Interviewer: Which residue stands out at this site on the chemotaxis protein CheW?

Designer: A leucine on a strand, which both of the minibinder's main contact helices touch. Every structure and outcome here is a model's prediction, plausible but untested by experiment.

Interviewer: The target sequence is MADITTLSDLVDQPFRLLQELDRRCRQAAAGRQQEATLETGDEWVGVGMRMGEHNILVPREEVREVLPMPDLARVPGARAWLLGLANVRGQLLSVVDLRQLGGGESTPLDRRSRVIAVKHPEIPAGLLVSEVRGFRRFQSDEAVDEANDELGAEFRPFVRGAFRRGEEYWTVLSFRDLVESQLFLQAAQ

The starting binder is MSELLAALLAGILSEIYRLQRIQRRWYEEHGGRPPTNEEVDRLAEQIPDPDFRELFKKLFKKQ

A model of the two together, with the target as the first chain:
């Protein structure tokens, strides 16, 4: 997963490219040791949640916290999917309906709904989902090819993989990349 | 210049970021202490849009 970062993203930054190559060389040496302990440490971990009828996974490092729906203040003139702003222990969080952001219908609000505060150094954002299903752990042999456009075309740039376990199919979605995207920035137009 | 036009087209988002920056700066400068209602009124003076000024007050004033 971490080795999926393409070196072509760094082609115009030679110092960073050298740093990334050095990092990968060090990981390769550590990887030989990790293969000796593969059964105890070679798993992917994320937060499982539902968006409509879809199971999604968000890398655990991208989730700051999971909140019940906070009290929201409506933003004057905002689009419907910007649900409002919340003061969460002094942090002013913009709350966006994830499903609507992707072009779907609004997420019904009930006692299972949760807001995912995204871990981002600059953008305090929360994404409303219909349910959080806890931490989920998958082994590398449970990884499958992603179904094209499973979550819809708007989310395709943020899909990072997929897992299958029995009849359950889980799509990995990067919330960090989503809140940095033009899709998210244009939601407030 | 075209980047400036894109920022103007995202006007509501730019106002939200202004509120978030004001809040973040206050908390960083004051060790996490929430502002008093009088301090919220002074902070809100930085917000040019009257609707967003009132929104900021609603979000941060106690009671």
């Amino acid at each position: 997963m971490a080795d999926i970062t393409t070196l072509s993203d760094l082609v115009d930054q030679p110092f960073r490219l050298l740093q990334e190559l050095d990092r990968r060389c060090r990981q390769a040496a550590a990887g030989r040791q990790q293969e000796a302990t593969l059964e105890t440490g070679d798993e992917w971990v994320g937060v499982g949640m539902r968006m409509g009828e879809h199971n999604i996974l968000v890398p655990r490092e991208e989730v700051r916290e999971v909140l019940p729906m906070p009290d929201l203040a409506r933003v004057p003139g905002a689009r419907a999917w910007l649900l409002g702003l919340a003061n969460v222990r002094g942090q002013l969080l913009s709350v966006v309906d994830l499903r609507q952001l992707g072009g779907g219908e609004s997420t019904p609000l009930d006692r299972r709904s949760r807001v995912i505060a995204v871990k981002h150094p600059e953008i305090p954002a929360g994404l409303l989902v219909s349910e959080v299903r806890g931490f989920r752990r998958f082994q590398s042999d449970e990884a499958v090819d992603e179904a094209n456009d499973e979550l819809g075309a708007e989310f395709r740039p943020f899909v990072r993989g997929a897992f299958r376990r029995g009849e359950e199919y889980w799509t990995v979605l990067s919330f960090r990349d989503l809140v940095e995207s033009q899709l998210f920035l244009q939601a407030a137009q | 210049m075209s980047e400036l036009l894109a920022a103007l087209l995202a006007g509501i988002l730019s106002e939200i970021y202004r509120l978030q920056r004001i809040q973040r700066r206050w908390y960083e400068e004051h060790g996490g202490r929430p502002p008093t209602n009088e301090e919220v009124d002074r902070l809100a003076e930085q917000i040019p849009d009257p609707d967003f000024r009132e929104l900021f007050k609603k979000l941060f004033k106690k009671q």

Designer: That leucine is the target's L92. Swaps are always in the binder, and their contact partners are always in CheW.

Interviewer: Round one is L19→E/R24→M/D51→L/F52→L. On helix 2, L19 rests on L92 and R24 grazes E122 and P124. On helix 4, D51 meets P76, and F52 covers V75 and P76. Does the variant at least match the start?

Designer: No, it is predicted to fall far short, with no reliable pose. A charge beside L92 or the lost ring over V75 could be costly, but neither is isolated.

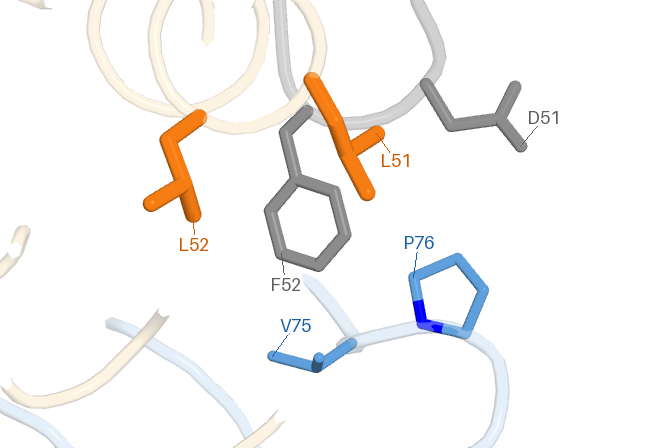
F52→L/D51→L by V75 and P76, with old side chains gray, new ones orange and target residues blue. Throughout, dashed lines are the polar contacts of just the one model drawn; the text follows the consensus of the predictions, so the two can differ.

Interviewer: Is D51→W/L59→S an upgrade? D51 lies against P76. L59, on helix 4, contacts A73, L85, A86 and L92, and makes a backbone hydrogen bond to N87.

Designer: No, a large predicted downgrade, without a trustworthy placement. Serine may leave a hollow, or tryptophan may crowd P76.

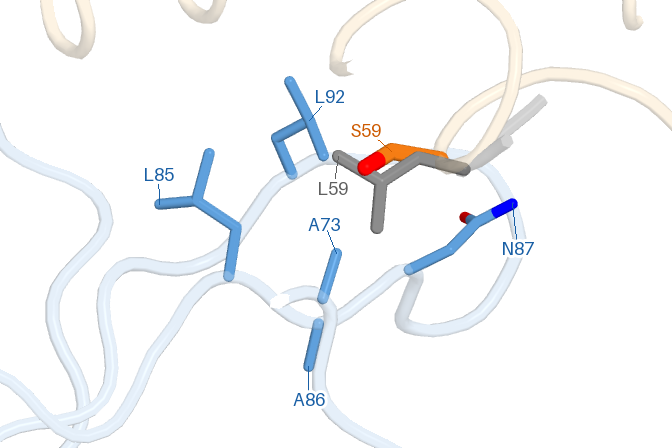
L59→S among A73, L85, A86, N87 and L92.

Interviewer: Q20 hydrogen-bonds to L92's backbone and presses on L92 and P124, while R24 skims E122 and P124. Does Q20→L/R24→W improve affinity?

Designer: No, predicted affinity is poorer, and the pose is uncertain. A leucine side chain cannot make Q20's hydrogen bond, a plausible cause, though tryptophan's bulk may contribute.

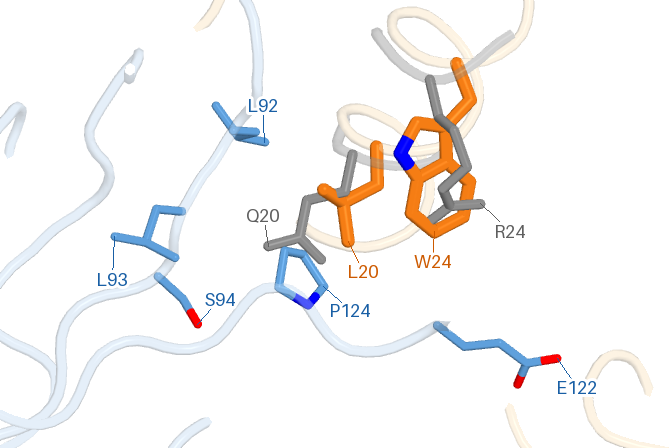
Q20→L/R24→W near L92, E122 and P124.

Interviewer: In helix 2, I12 sits on G77 and Y27 on G90. Does I12→P/Y27→H hold its own?

Designer: Yes, it is predicted to surpass the start, and becomes the working design. P12 keeps G77 and adds A188, while H27 has no lasting contact. Proline is often tolerated at a helix's beginning and may fit snugly here, but either swap could explain the gain.

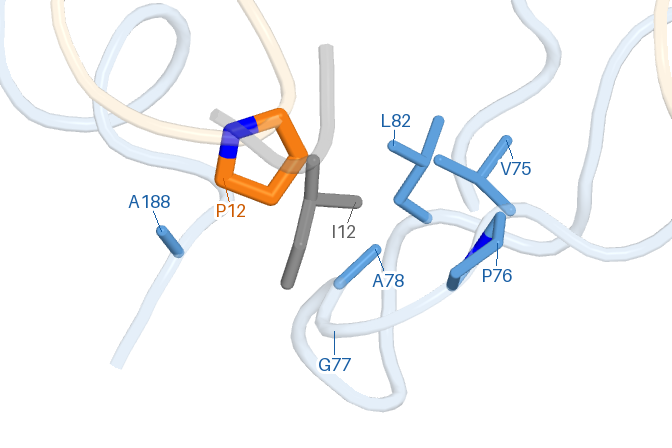
I12→P beside G77, A78 and A188.

Interviewer: Is G11→V/L55→F a step up? G11 is in a loop, off the interface, and L55, on helix 4, leans on A73 and V75.

Designer: No, the model sees a large step down and no dependable pose. The ring may be too big, or valine may strain a turn that suits glycine.

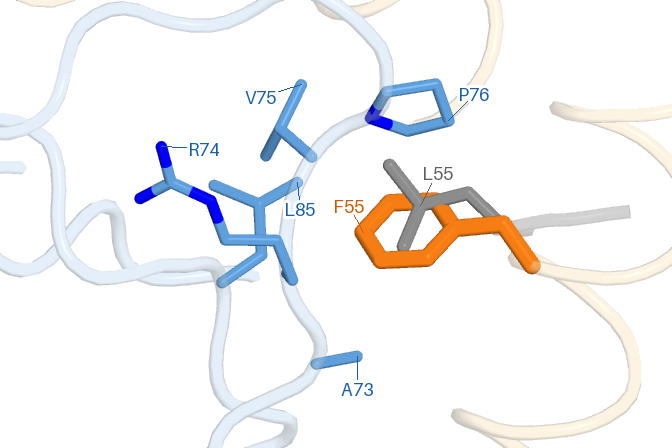
L55→F near A73, V75 and L85.

Interviewer: Does L43→I/L55→F give better affinity? L43, in helix 3, has no stable target contact, and L55 has A73 and V75.

Designer: No, far poorer predicted affinity, again with no settled pose. L55→F is common to both rounds, which suggests crowding there, though it never appears alone.

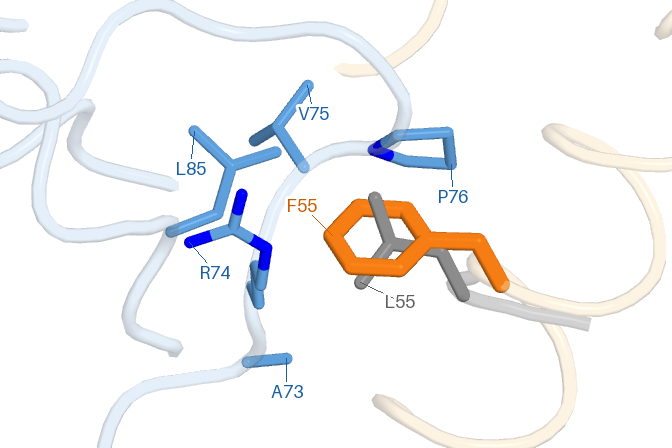
L55→F by A73, R74, V75 and P76.

Interviewer: P12 touches G77 and A188, while E28, on helix 2, makes no steady contact. Is P12→L/E28→T at least as good as the working design?

Designer: No, it falls short in the prediction. L12 meets V75 and A78 instead, T28 stays clear, and the binder's I16 loses L85. Leucine's shape may shift the helix, or threonine may weaken it.

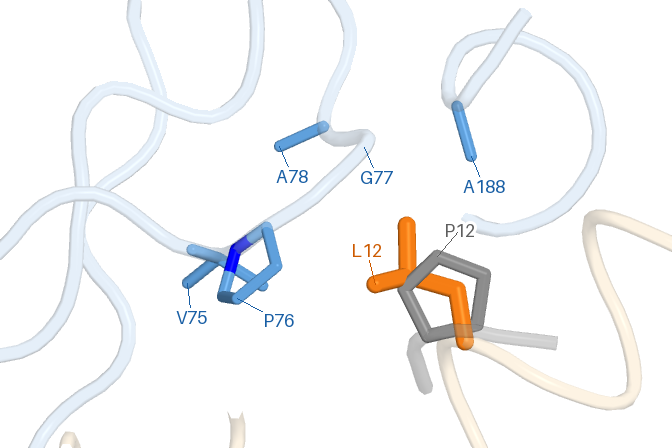
P12→L near V75, G77, A78 and A188.

Interviewer: Is L5→V/P12→I an upgrade? L5, on helix 1, brushes E122 and L185, and P12 lies on G77 and A188.

Designer: More of a predicted sidegrade, so P12 stays. V5 loses touch, while I12 holds G77 and A188 and adds A78. Proline therefore seems dispensable, and the earlier gain may owe something to Y27→H.

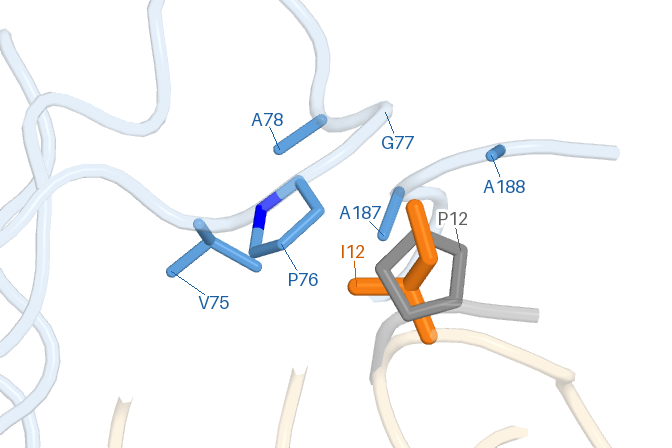
P12→I against G77, A78 and A188.

Interviewer: R24 just reaches E122. L59 has A73, L85, A86, L92 and its bond to N87. Does R24→I/L59→Q raise affinity?

Designer: No, computed affinity is about equal, and neither is kept. I24 grazes P124. Q59 keeps the backbone bond and lies against N87 and L92. The binder's F60 gains G90, but I16 loses L85, L19 loses L92 and L55 loses A73. Glutamine may be long enough to stand in for leucine.

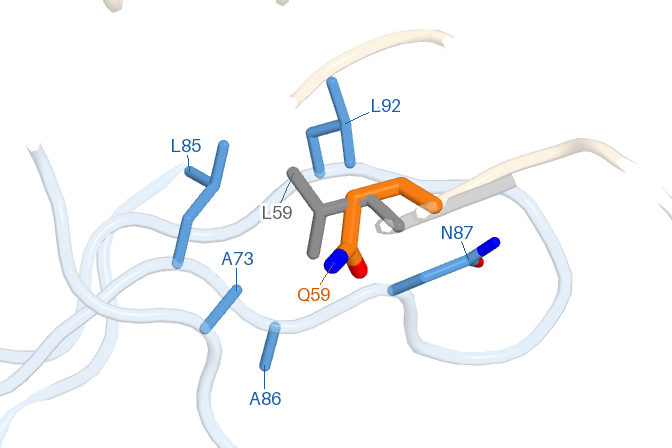
L59→Q beside L85, N87 and L92.

Interviewer: L9, in a loop, has no regular partner, and F60, on helix 4, covers N87 and L92. Does L9→F/F60→M clear the bar?

Designer: Yes, by a wide predicted margin, and both carry forward. F9 reaches Q182 and L185 on a target helix, and M60 keeps L92. The binder's Q23 and F56 now settle on L92 as L19 withdraws. The new aromatic contact or methionine's flexibility could be responsible.

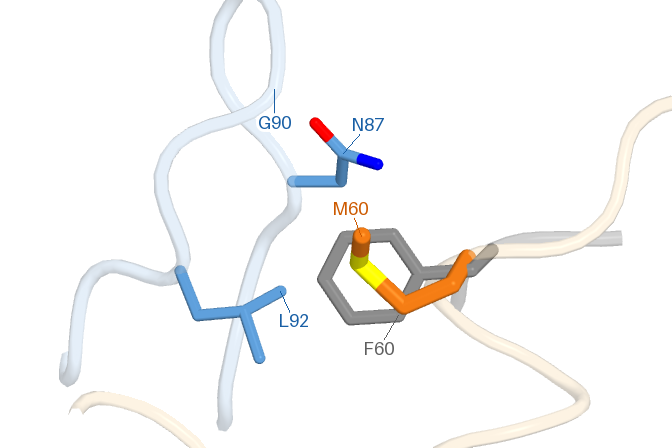
F60→M near N87, G90 and L92.

Interviewer: Is R24→Y/F56→L an improvement? R24 skims E122, and F56, on helix 4, rests on L92.

Designer: No, a predicted downgrade. Y24 finds no partner and L56 hardly reaches L92, although the binder's L8 gains L185. The smaller side chain probably leaves L92 less covered.

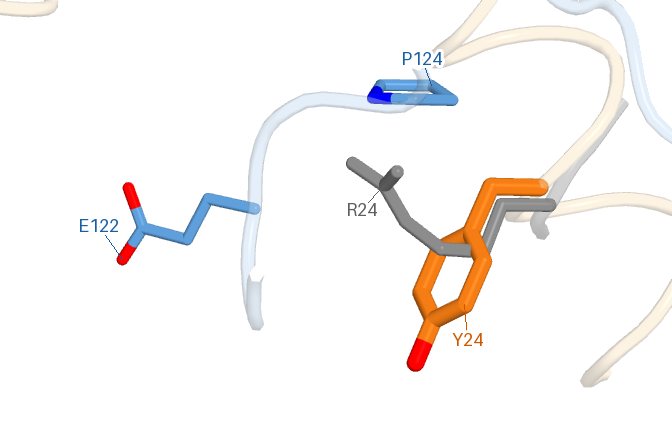
R24→Y near E122 and P124.

Interviewer: Y17, on helix 2, lightly touches I123, F184 and L185, and F56 sits on L92. Does Y17→F/F56→V strengthen binding?

Designer: No, modelled binding is far weaker. F17 only grazes L185, and V56 loses the target. That fits a need for size at 56, though the missing hydroxyl at 17 may also matter.

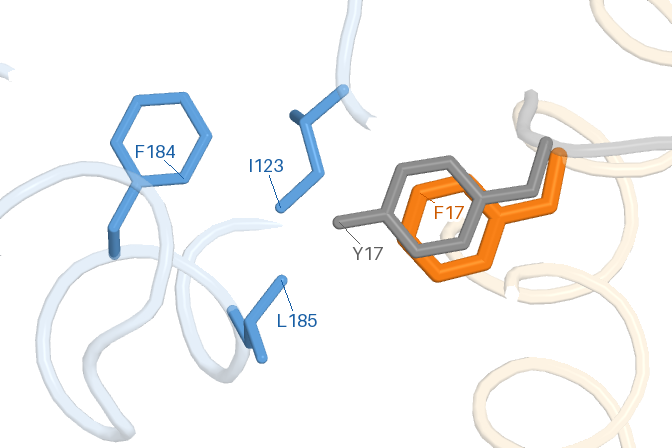
Y17→F by I123, F184 and L185.

Interviewer: Take Y17→W/L19→W/K58→Y/L59→T. Y17 brushes I123, F184 and L185, and L19 brushes L85 and L92. K58, on helix 4, is free, while L59 spans A73, L85, A86, N87 and L92. Does this match the working design?

Designer: No, it is predicted to fall far below, with no convincing pose. The added rings may crowd the interface, or threonine may be too short.

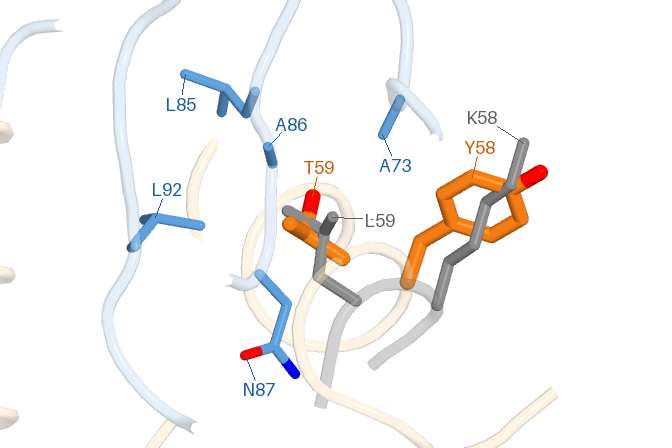
L59→T/K58→Y near L85, N87 and L92.

Interviewer: Is S2→L/L13→M/H27→S/Q46→E an upgrade? S2, on helix 1, grazes E122, and L13, on helix 2, contacts L185. H27 and helix 3's Q46 have no steady partners.

Designer: Yes, a predicted upgrade, and the new working design. L2 meets I123, and M13 moves to F184 and A188, while S27 and E46 stay clear. Wider hydrophobic coverage is a likely reason, though no swap is isolated.

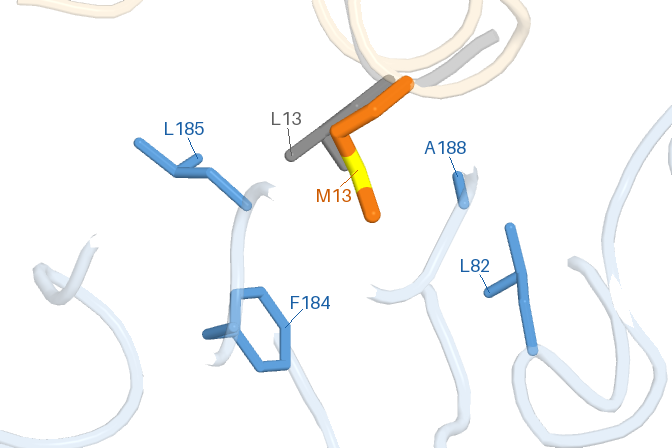
L13→M among L82, F184, L185 and A188.

Interviewer: F56 and M60 both lie on L92. Does F56→L/M60→Q bring better affinity?

Designer: No, poorer affinity is expected. Q60 still contacts L92, but L56 scarcely does, even as the binder's I16 and L55 gain L85. Shrinking F56 again looks costly, and glutamine's polarity may add to that.

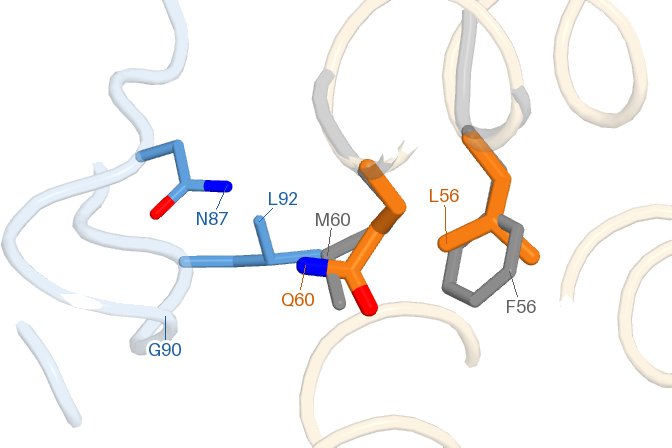
M60→Q/F56→L by N87, G90 and L92.

Interviewer: Consider M1→H/L19→Y/L55→I/L59→Y. M1, at the chain's tip, grazes E122, and L19 grazes L85 and L92. L55 rests on A73 and V75, and L59 on A73, L85, A86 and L92, with its N87 bond. Is the variant at least as good?

Designer: No, it falls far short in the model and has no reliable pose. Tyrosines may overfill the space around L92, but the cause is unresolved.

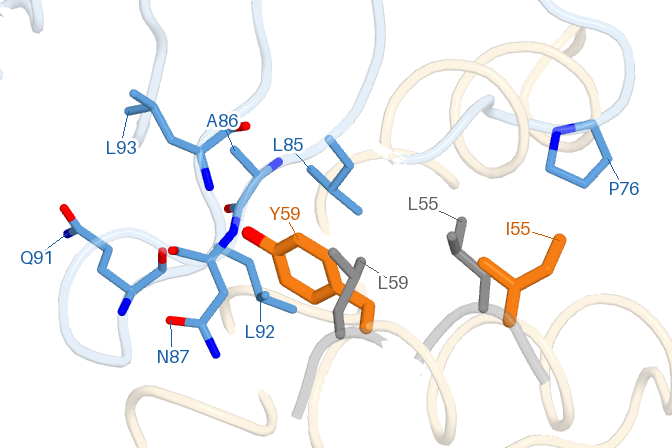
L59→Y/L55→I near L85, N87 and L92, with the variant laid onto the earlier design's pose.

Interviewer: Which design comes out best?

Designer: The one carrying S2→L/L9→F/I12→P/L13→M/Y27→S/Q46→E/F60→M. It is predicted to be far better than the start, with a confidently modelled interface.

Its sequence is MLELLAALFAGPMSEIYRLQRIQRRWSEEHGGRPPTNEEVDRLAEEIPDPDFRELFKKLMKKQ

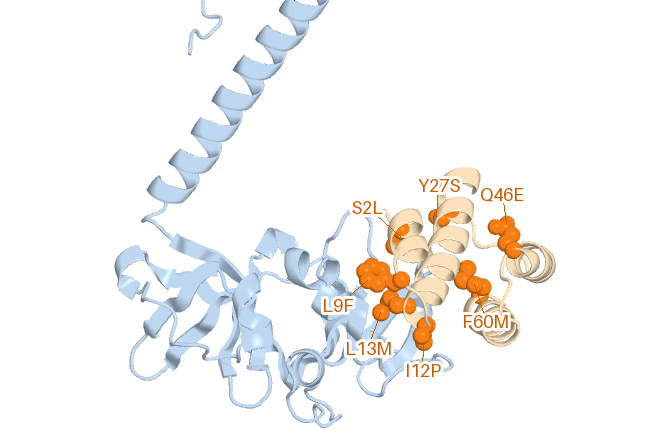
The final complex, with the target pale blue, the binder pale orange and side chains that differ from the start as orange spheres.

Interviewer: What does this target want from a binder?

Designer: The predictions favor hydrophobic cover for L92 from F56, L59 and M60, and for the stretch from A73 to P76 from I16, F52 and L55, with D51 beside P76. Proline or isoleucine suits position 12, against G77. L2, M13 and Y17 extend the cover to I123, F184, A188 and L185. F9 arrives with the largest gain, though its contacts do not persist in the final model.

Polar side chains supply the hydrogen bonds: Q20 to the backbones of L92 and P124, Q23 to that of G90, and R24 to that of P121. R24 also forms a salt bridge with E122, yet appears replaceable.

The predictions argue against shrinking F56, replacing Q20 with leucine, putting a ring at 55, or giving 59 a short or bulky side chain, although glutamine is tolerated there. Each warning rests on combined swaps, so it remains an inference.